# Nanobody replacements against an alpha-isopropylmalate synthase regulatory domain

The target is an alpha-isopropylmalate synthase regulatory domain-containing protein from Acrocarpospora phusangensis.

Target sequence: EYLGRNEGVGLVAIRAVSGGGAIPDFVAADIRLGDRVTRLEGSGNGPVSAFIDALATIGIEVSVLDYAEHAMSAGSDARAAAYVECRIGERVRWGVGIDTSALAASLQAVLSAVGRATAVLPVRTGASR

Starting nanobody, numbered sequentially: DVQLQASGGGSVQAGGSLRLSCVASQNIFSNSIAGWYRQVPGSQRERVALIYEELIFYAGSVEGRFTISRDNAKNSIYLQMNNLKPEDSAVYYCRAADDDDYWGQGTQVTVSS

Computed backbone of the complex, before any changes:
């Protein structure tokens, strides 16, 4: 079981190869699902699309509904931040990622949303917090 | 039940400024993604600005002109809108999402040439 909110889903390693002309992009990623690391591969029209294709190979279907990315500061060492909103099955969940690589930040954001979609929902408390 | 109340809209001339406020009935903004969306009749809601912890994301059309902020002590988020353009005219909605999704009632912003 690979379910776990903010604890059990993460990016371990990423390799992307850009396509040329009619050749699609390819992604190979090692991701943590709980206490296991799983290697996934996918292809698509861009590296995020390729990663989504990779997730489909293990039964996780993701559609990106909204996406944003930017540098958190100026300079060559600036970290990138990424936000996604994704449909995962019947659920819509958001995720965020931060990394010095914009690609890694984007994939972390997708995995953040996946982790939130597979977590057990907390019991809804009353009006008082 | 969490309720969000948006305020601060109004009419301004192009180049003017407005500050929107959104007050939550409970402490929801400290652990949620929260922010502002806008909608022109006949169009889908458009993300304007989001805040989660120290992360802030702006739509490209407003970056540099709008600033989102959060005050957890007042259960509030804000949107400072500077150098407003007619294209910014819309109903602005605040949102907070954790496992549940909460929306404010909206506040109208109208920018005239």
């Amino acid at each position: 079981e690979y379910l776990g909110r903010n604890e059990g889903v993460g990016l371990v390693a990423i390799r992307a190869v850009s396509g040329g002309g009619a050749i699609p992009d390819f992604v190979a990623a090692d991701i943590r699902l709980g206490d296991r690391v799983t290697r996934l591969e996918g292809s698509g029209n861009g590296p995020v699309s390729a990663f989504i294709d990779a997730l489909a190979t293990i039964g996780i279907e993701v559609s990106v509904l909204d996406y944003a990315e930017h540098a958190m500061s100026a300079g060559s060492d600036a970290r990138a931040a990424a936000y996604v909103e994704c449909r995962i099955g019947e659920r819509v969940r958001w995720g965020v990622g931060i990394d010095t690589s914009a690609l890694a930040a984007s994939l972390q954001a997708v995995l953040s949303a996946v982790g939130r979609a597979t977590a057990v929902l907390p019991v809804r408390t009353g009006a008082s917090r | 039940d969490v309720q969000l109340q948006a305020s601060g809209g109004g009419s301004v001339q192009a180049g003017g400024s407005l500050r929107l406020s959104c007050v939550a009935s409970q402490n929801i903004f400290s652990n949620s993604i929260a922010g502002w969306y806008r909608q022109v009749p006949g169009s889908q809601r458009e993300r304007v600005a989001l805040i989660y912890e120290e992360l802030i994301f702006y739509a490209g059309s407003v970056e540099g002109r709008f600033t989102i902020s959060r005050d957890n002590a007042k259960n509030s988020i804000y949107l400072q809108m500077n150098n407003l353009k007619p294209e910014d005219s819309a109903v602005y909605y605040c949102r907070a999402a954790d496992d549940d999704d909460y929306w404010g009632q909206g506040t109208q912003v109208t920018v005239s040439s």

All structures and binding outcomes here are computed predictions, not assay results.

## I28→V + E54→D

Neither binder I28 (CDR1) nor E54 (CDR2) steadily contacts the target. Is shortening both tolerated without loss of affinity?

Prediction: Yes, with expected affinity about unchanged. The new residues also lack steady contacts, which probably explains the indifference. The starting design remains the parent sequence.

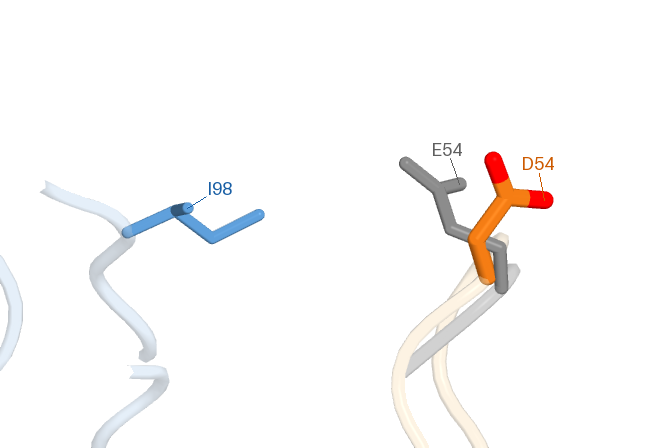
E54→D near target I98, with the old side chain gray, the new one orange and target residues blue. Here and below, any dashes link polar atoms that lie close in one sampled model; the text goes by what most predictions agree on, which may be fewer bonds.

## L55→Q + F57→I

In CDR2, L55 rests against target M72, V96 and I98, while F57 covers target A68, H70, A81, A82 and Y83. With these replacements, does the binder hold on any differently?

Prediction: Yes, its modelled hold is far weaker, and no reliable pose emerges. A polar amide and the loss of a flat ring may both suit this largely nonpolar surface poorly. The parent sequence stays.

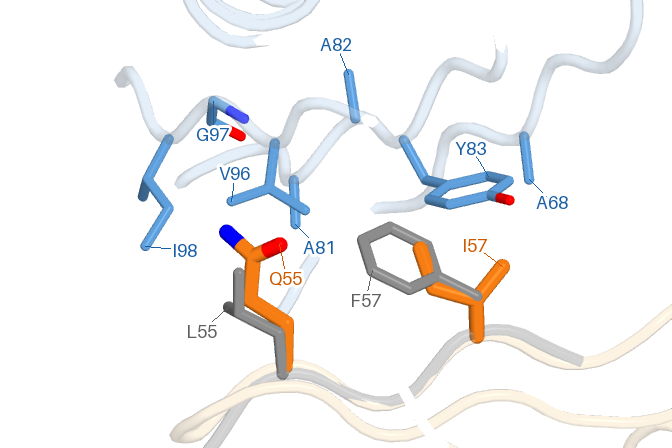
L55→Q + F57→I overlaid on the parent pose, near target A68, Y83, V96 and I98.

## Y52→P + L55→V

Y52 in CDR2 lies against target W94 and V96, beside L55's patch. Would this variant be preferred over the parent sequence?

Prediction: No, the parent sequence is expected to bind far better and is kept. The variant cannot be placed confidently. Proline removes an aromatic ring and constrains the backbone, while valine may reach less of the patch.

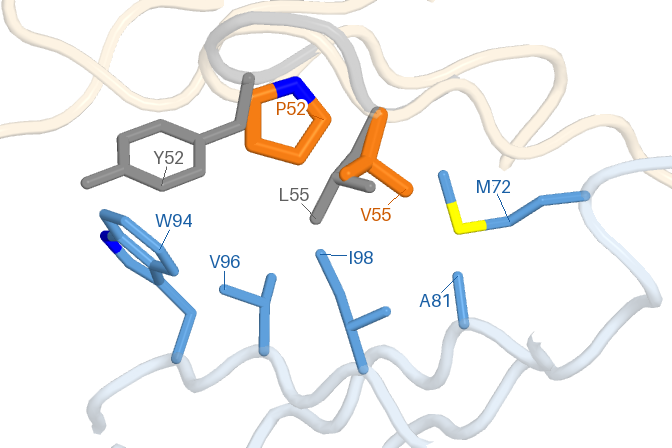
Y52→P + L55→V overlaid on the parent pose, near target M72, W94, V96 and I98.

## L50→V + F57→L

Binder L50 (CDR2) and F57 both press on target Y83. Is the variant with smaller side chains predicted to be the better binder?

Prediction: No, it is predicted far worse, with no dependable pose, and is dropped. Both replacements remain hydrophobic, so size and shape probably matter around Y83.

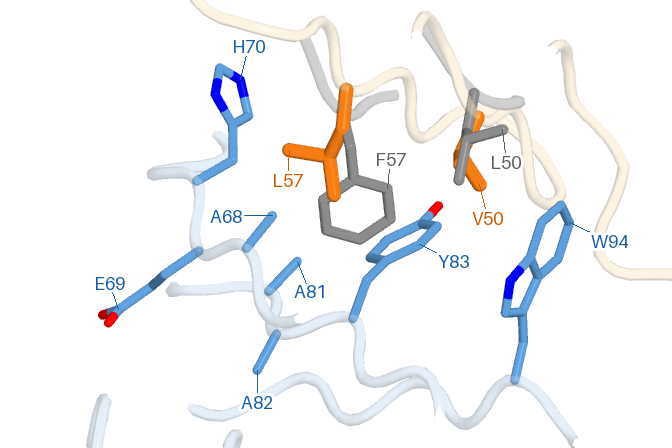
L50→V + F57→L near target A68, H70, Y83 and W94.

## I33→V + L55→I

I33 in CDR1 meets target Y83 and W94, and L55 meets target M72, V96 and I98. Are these conservative replacements tolerated without loss of affinity?

Prediction: No, predicted affinity falls, and the parent sequence stays. V33 keeps both aromatic partners, but I55 retains only target I98. Thinner hydrophobic packing at either position could be responsible.

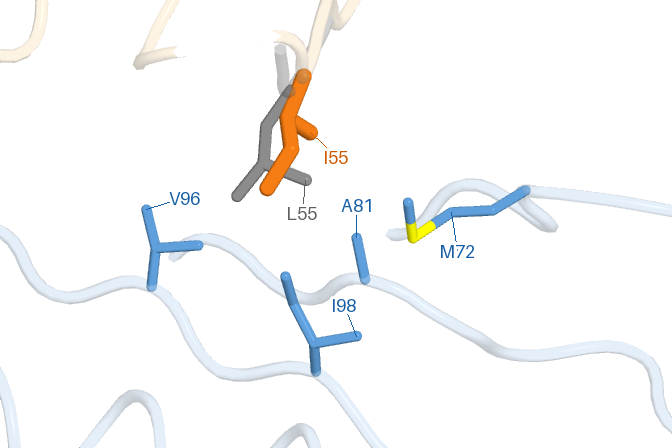
L55→I near target M72, V96 and I98.

## F57→Y + D100→E

Binder F57 spans target strand residues including A68, A81 and A82, whereas D100 in CDR3 has no steady partner. Does this variant grip the target any differently?

Prediction: Yes, the computed grip is much weaker and the pose uncertain, so it is discarded. Tyrosine's hydroxyl may be hard to accommodate against the alanines, though the effect of E100 cannot be separated.

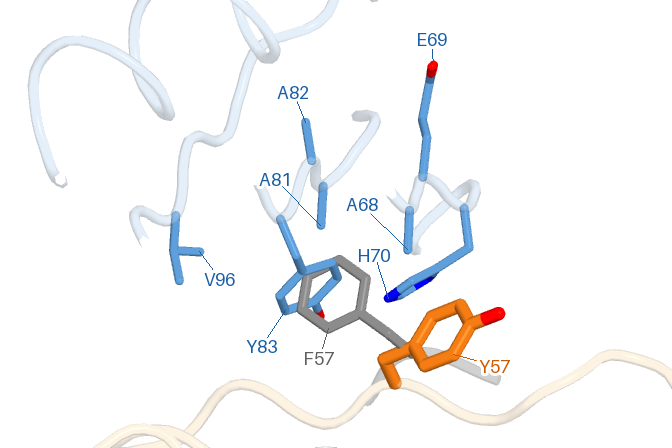
F57→Y near target A68, H70, A81, A82 and Y83.

## F57→A + D99→E

Binder F57 makes broad contact from target A68 to Y83, while D99 in CDR3 only grazes target R93 and R116. Would this variant be preferred for engaging the target?

Prediction: No, the parent sequence is far ahead in predicted binding and remains. No convincing pose is found. E99 preserves the charge, so the gap left by the ring is the likelier cause.

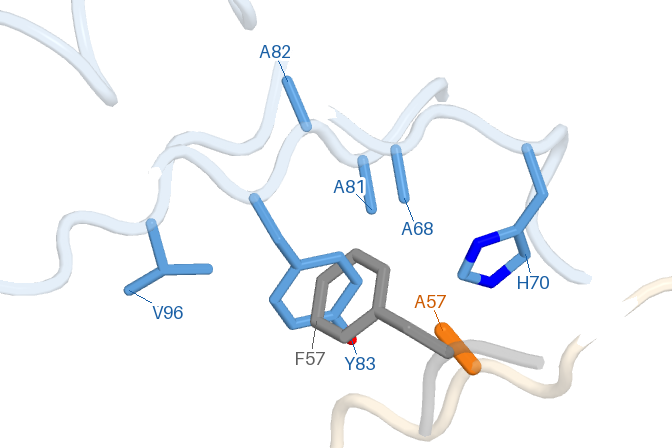
F57→A near target A68, H70, A81 and Y83.

## L50→F + D98→E

Binder L50 leans on target Y83, and D98 in CDR3 forms a backbone hydrogen bond with target R116. Is enlarging both predicted to give a better binder?

Prediction: No, it is predicted far worse, without a trustworthy pose, and is not kept. Phenylalanine may crowd Y83, or the longer acid may unsettle CDR3.

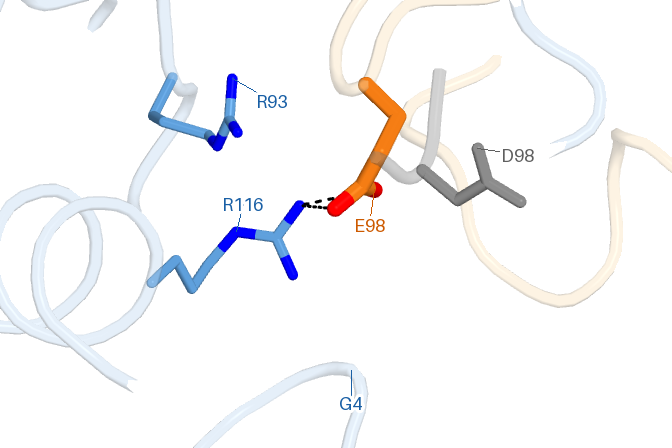
D98→E near target G4, R93 and R116.

## L55→I + A97→F

Binder L55 contacts target M72, V96 and I98, while A97 in CDR3 just brushes target W94. Is this pair tolerated without loss of affinity?

Prediction: Yes, and predicted affinity even improves, making this the new parent sequence. I55 again keeps only target I98. F97, however, packs against target E85, V92, R93 and W94, and both it and binder D98 make backbone hydrogen bonds with W94. Since I55 also appears in a weaker variant, the added ring probably drives the gain by covering more of this strand surface.

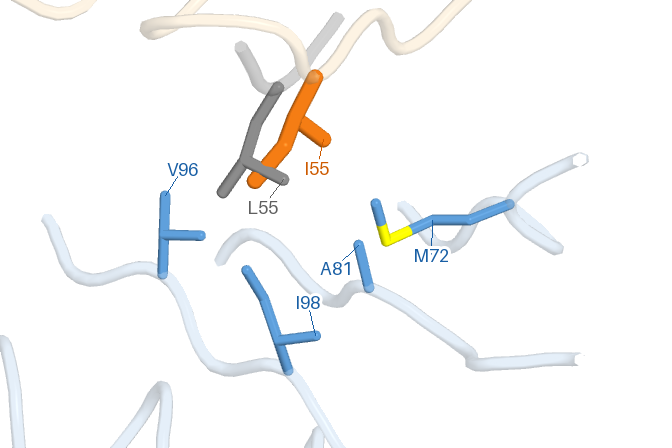
L55→I near target M72, A81, V96 and I98.

## E53→P + I56→T

In the current parent sequence, CDR2 residue E53 rests on target Y2, and I56 skims target H70. After these replacements, does the binder hold on any differently?

Prediction: Yes, the modelled hold weakens, and the parent sequence stays. P53 leaves Y2, T56 still skims H70, and binder D98 loses its bond with target W94. That distant loss suggests a shift in how the binder sits.

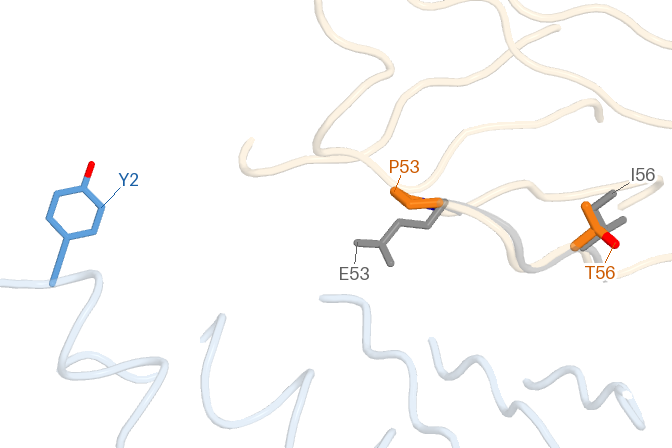
E53→P + I56→T near target Y2.

## F97→V + D98→N

Binder F97 covers target E85, V92, R93 and W94, and shares backbone hydrogen bonding to W94 with D98. Would this variant be preferred over the parent sequence?

Prediction: No, the parent sequence is expected to bind better and is retained. V97 keeps its backbone bond but packs only against W94, which N98 scarcely reaches. Valine seems too small to span the site, though the lost bond at 98 may also count.

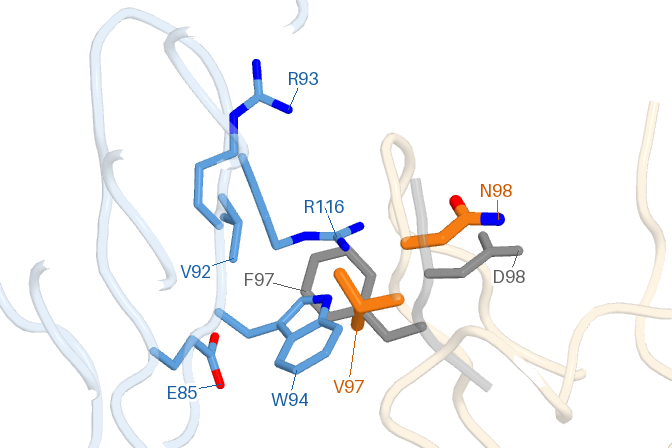
F97→V + D98→N near target E85, V92, R93 and W94.

## F57→L + D99→N

Binder F57 now covers target A68, E69, H70, A81, A82 and Y83, while D99 lightly touches target R91 and R93. Is this variant predicted to be the better binder?

Prediction: No, it is predicted worse and is dropped. L57 misses Y83, and N99 only grazes R93. Binder I55 gains target V96, but D98 loses its bond with target W94. Leucine's shorter reach and the loss of an acid near arginines are both plausible costs.

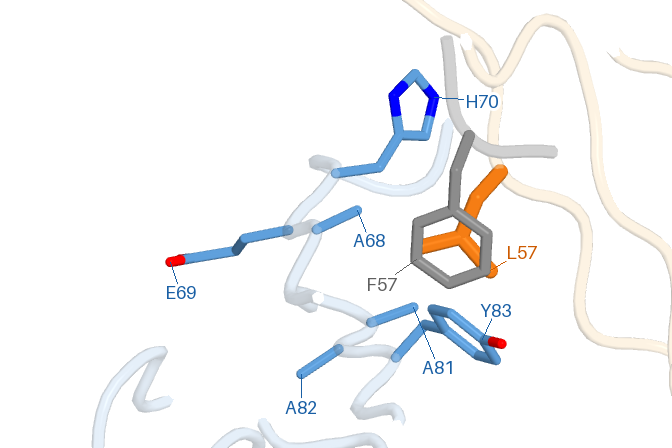
F57→L near target A68, H70, A81 and Y83.

## N31→R + A34→S

Neither N31 nor A34, both in CDR1, has a steady target partner. Are these replacements tolerated without loss of affinity?

Prediction: Yes, computed affinity even rises, and this becomes the parent sequence. R31 and S34 make no steady contact either, so their contacts do not explain the gain, and neither can be credited alone.

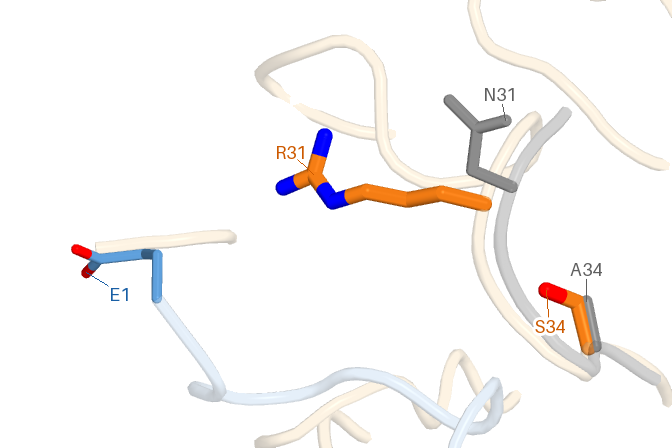
N31→R + A34→S with target E1.

## I55→V + F57→H

Binder I55 sits against target I98, and F57 against the alanine-rich patch by target H70 and Y83. Does this variant hold the target any differently?

Prediction: Yes, it is expected to hold far less well, with no reliable pose, so the parent sequence stands. Histidine's smaller, polar ring probably suits the patch poorly, and valine offers less surface to I98.

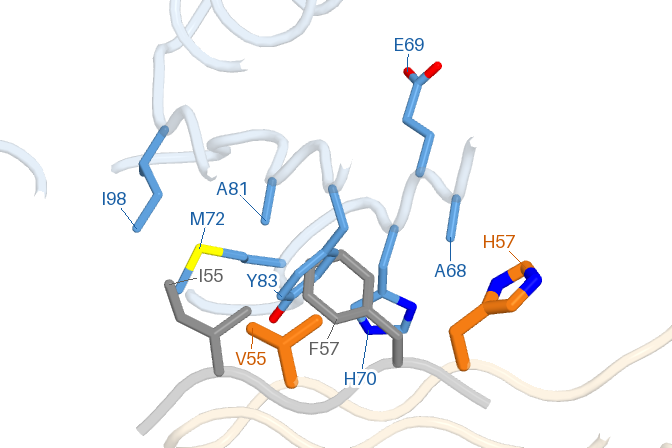
I55→V + F57→H near target A68, H70, Y83 and I98.

## Y52→Q + D98→T

Binder Y52 packs against target W94 and V96, and D98 has a backbone hydrogen bond with W94. Would this variant be preferred for engaging the target?

Prediction: No, the parent sequence has far better predicted binding and is kept. Q52 retains W94 but loses V96, and T98 merely brushes target W94 and R116. Losing both aromatic packing and a hydrogen bond probably loosens the fit around W94.

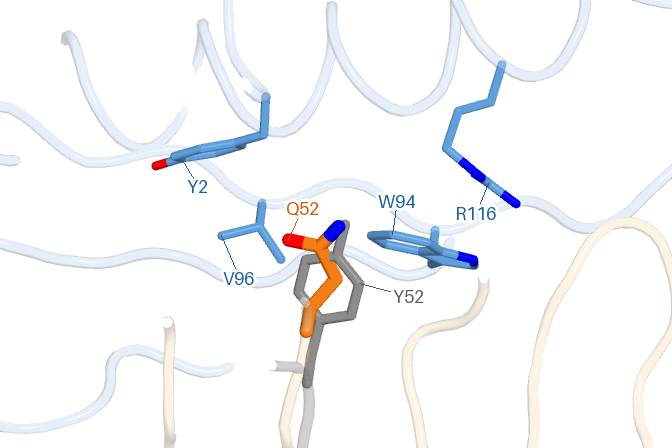
Y52→Q near target Y2, W94, V96 and R116.

## L50→P + D99→G

Binder L50 contacts target Y83, and D99 now makes a backbone hydrogen bond with target R91. Is this variant predicted to be the better binder?

Prediction: No, it is predicted far worse and is rejected. P50 still meets Y83, but G99 only grazes target R93 and R116. Binder I33 gains target G95 and V96, and binder Y37 hydrogen-bonds to Y83. Meanwhile binder R47 loses its bond to target Y67, Y52 leaves target W94, and F57 leaves target E69. Altered backbone preferences from proline and glycine may shift the whole interface.

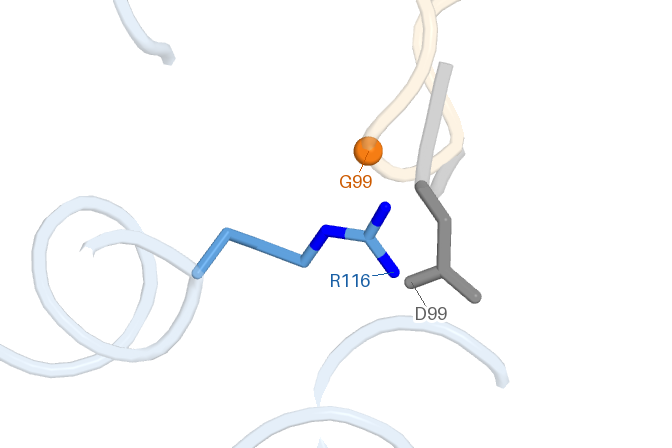
D99→G near target R116, with the parent binder overlaid on the variant's pose.

## What this target wants from a binder

The best design carries N31→R + A34→S + L55→I + A97→F. It is predicted to bind far better than the starting design, with moderate confidence in its interface.

Final sequence: DVQLQASGGGSVQAGGSLRLSCVASQNIFSRSISGWYRQVPGSQRERVALIYEEIIFYAGSVEGRFTISRDNAKNSIYLQMNNLKPEDSAVYYCRAFDDDDYWGQGTQVTVSS

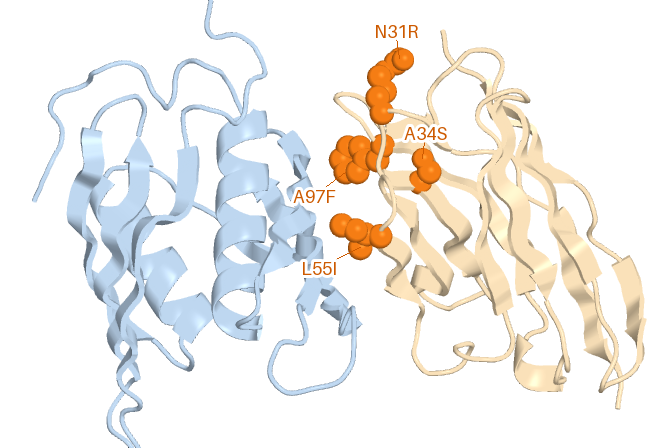
The final complex, with target pale blue, binder pale orange and replaced side chains as orange spheres.

The predictions favor hydrophobic coverage of the target's strands, although paired replacements leave individual contributions uncertain. They favor phenylalanine at binder 57, over target A68, H70, A81, A82 and Y83, and at binder 97, across target E85 and V92 to W94. Between these, binder I33, L50 and Y52 cover target Y83, W94 and V96, while a branched hydrophobic residue at 55 reaches target I98.

Polar contacts border this core. Binder framework R47 forms a salt bridge with target D66 and a hydrogen bond to the Y67 backbone. Further salt bridges join binder R95 to target E85 and binder D100 to target R91, though these are not tested in isolation. Binder F97 and D98 make backbone hydrogen bonds with target W94, and D99 with target R91.

The predictions argue against replacing binder F57, even with another ring, shrinking Y52 or F97, resizing L50, or introducing proline into CDR2. They also favor keeping the aspartates at 98 and 99, since every variant that alters either fares worse.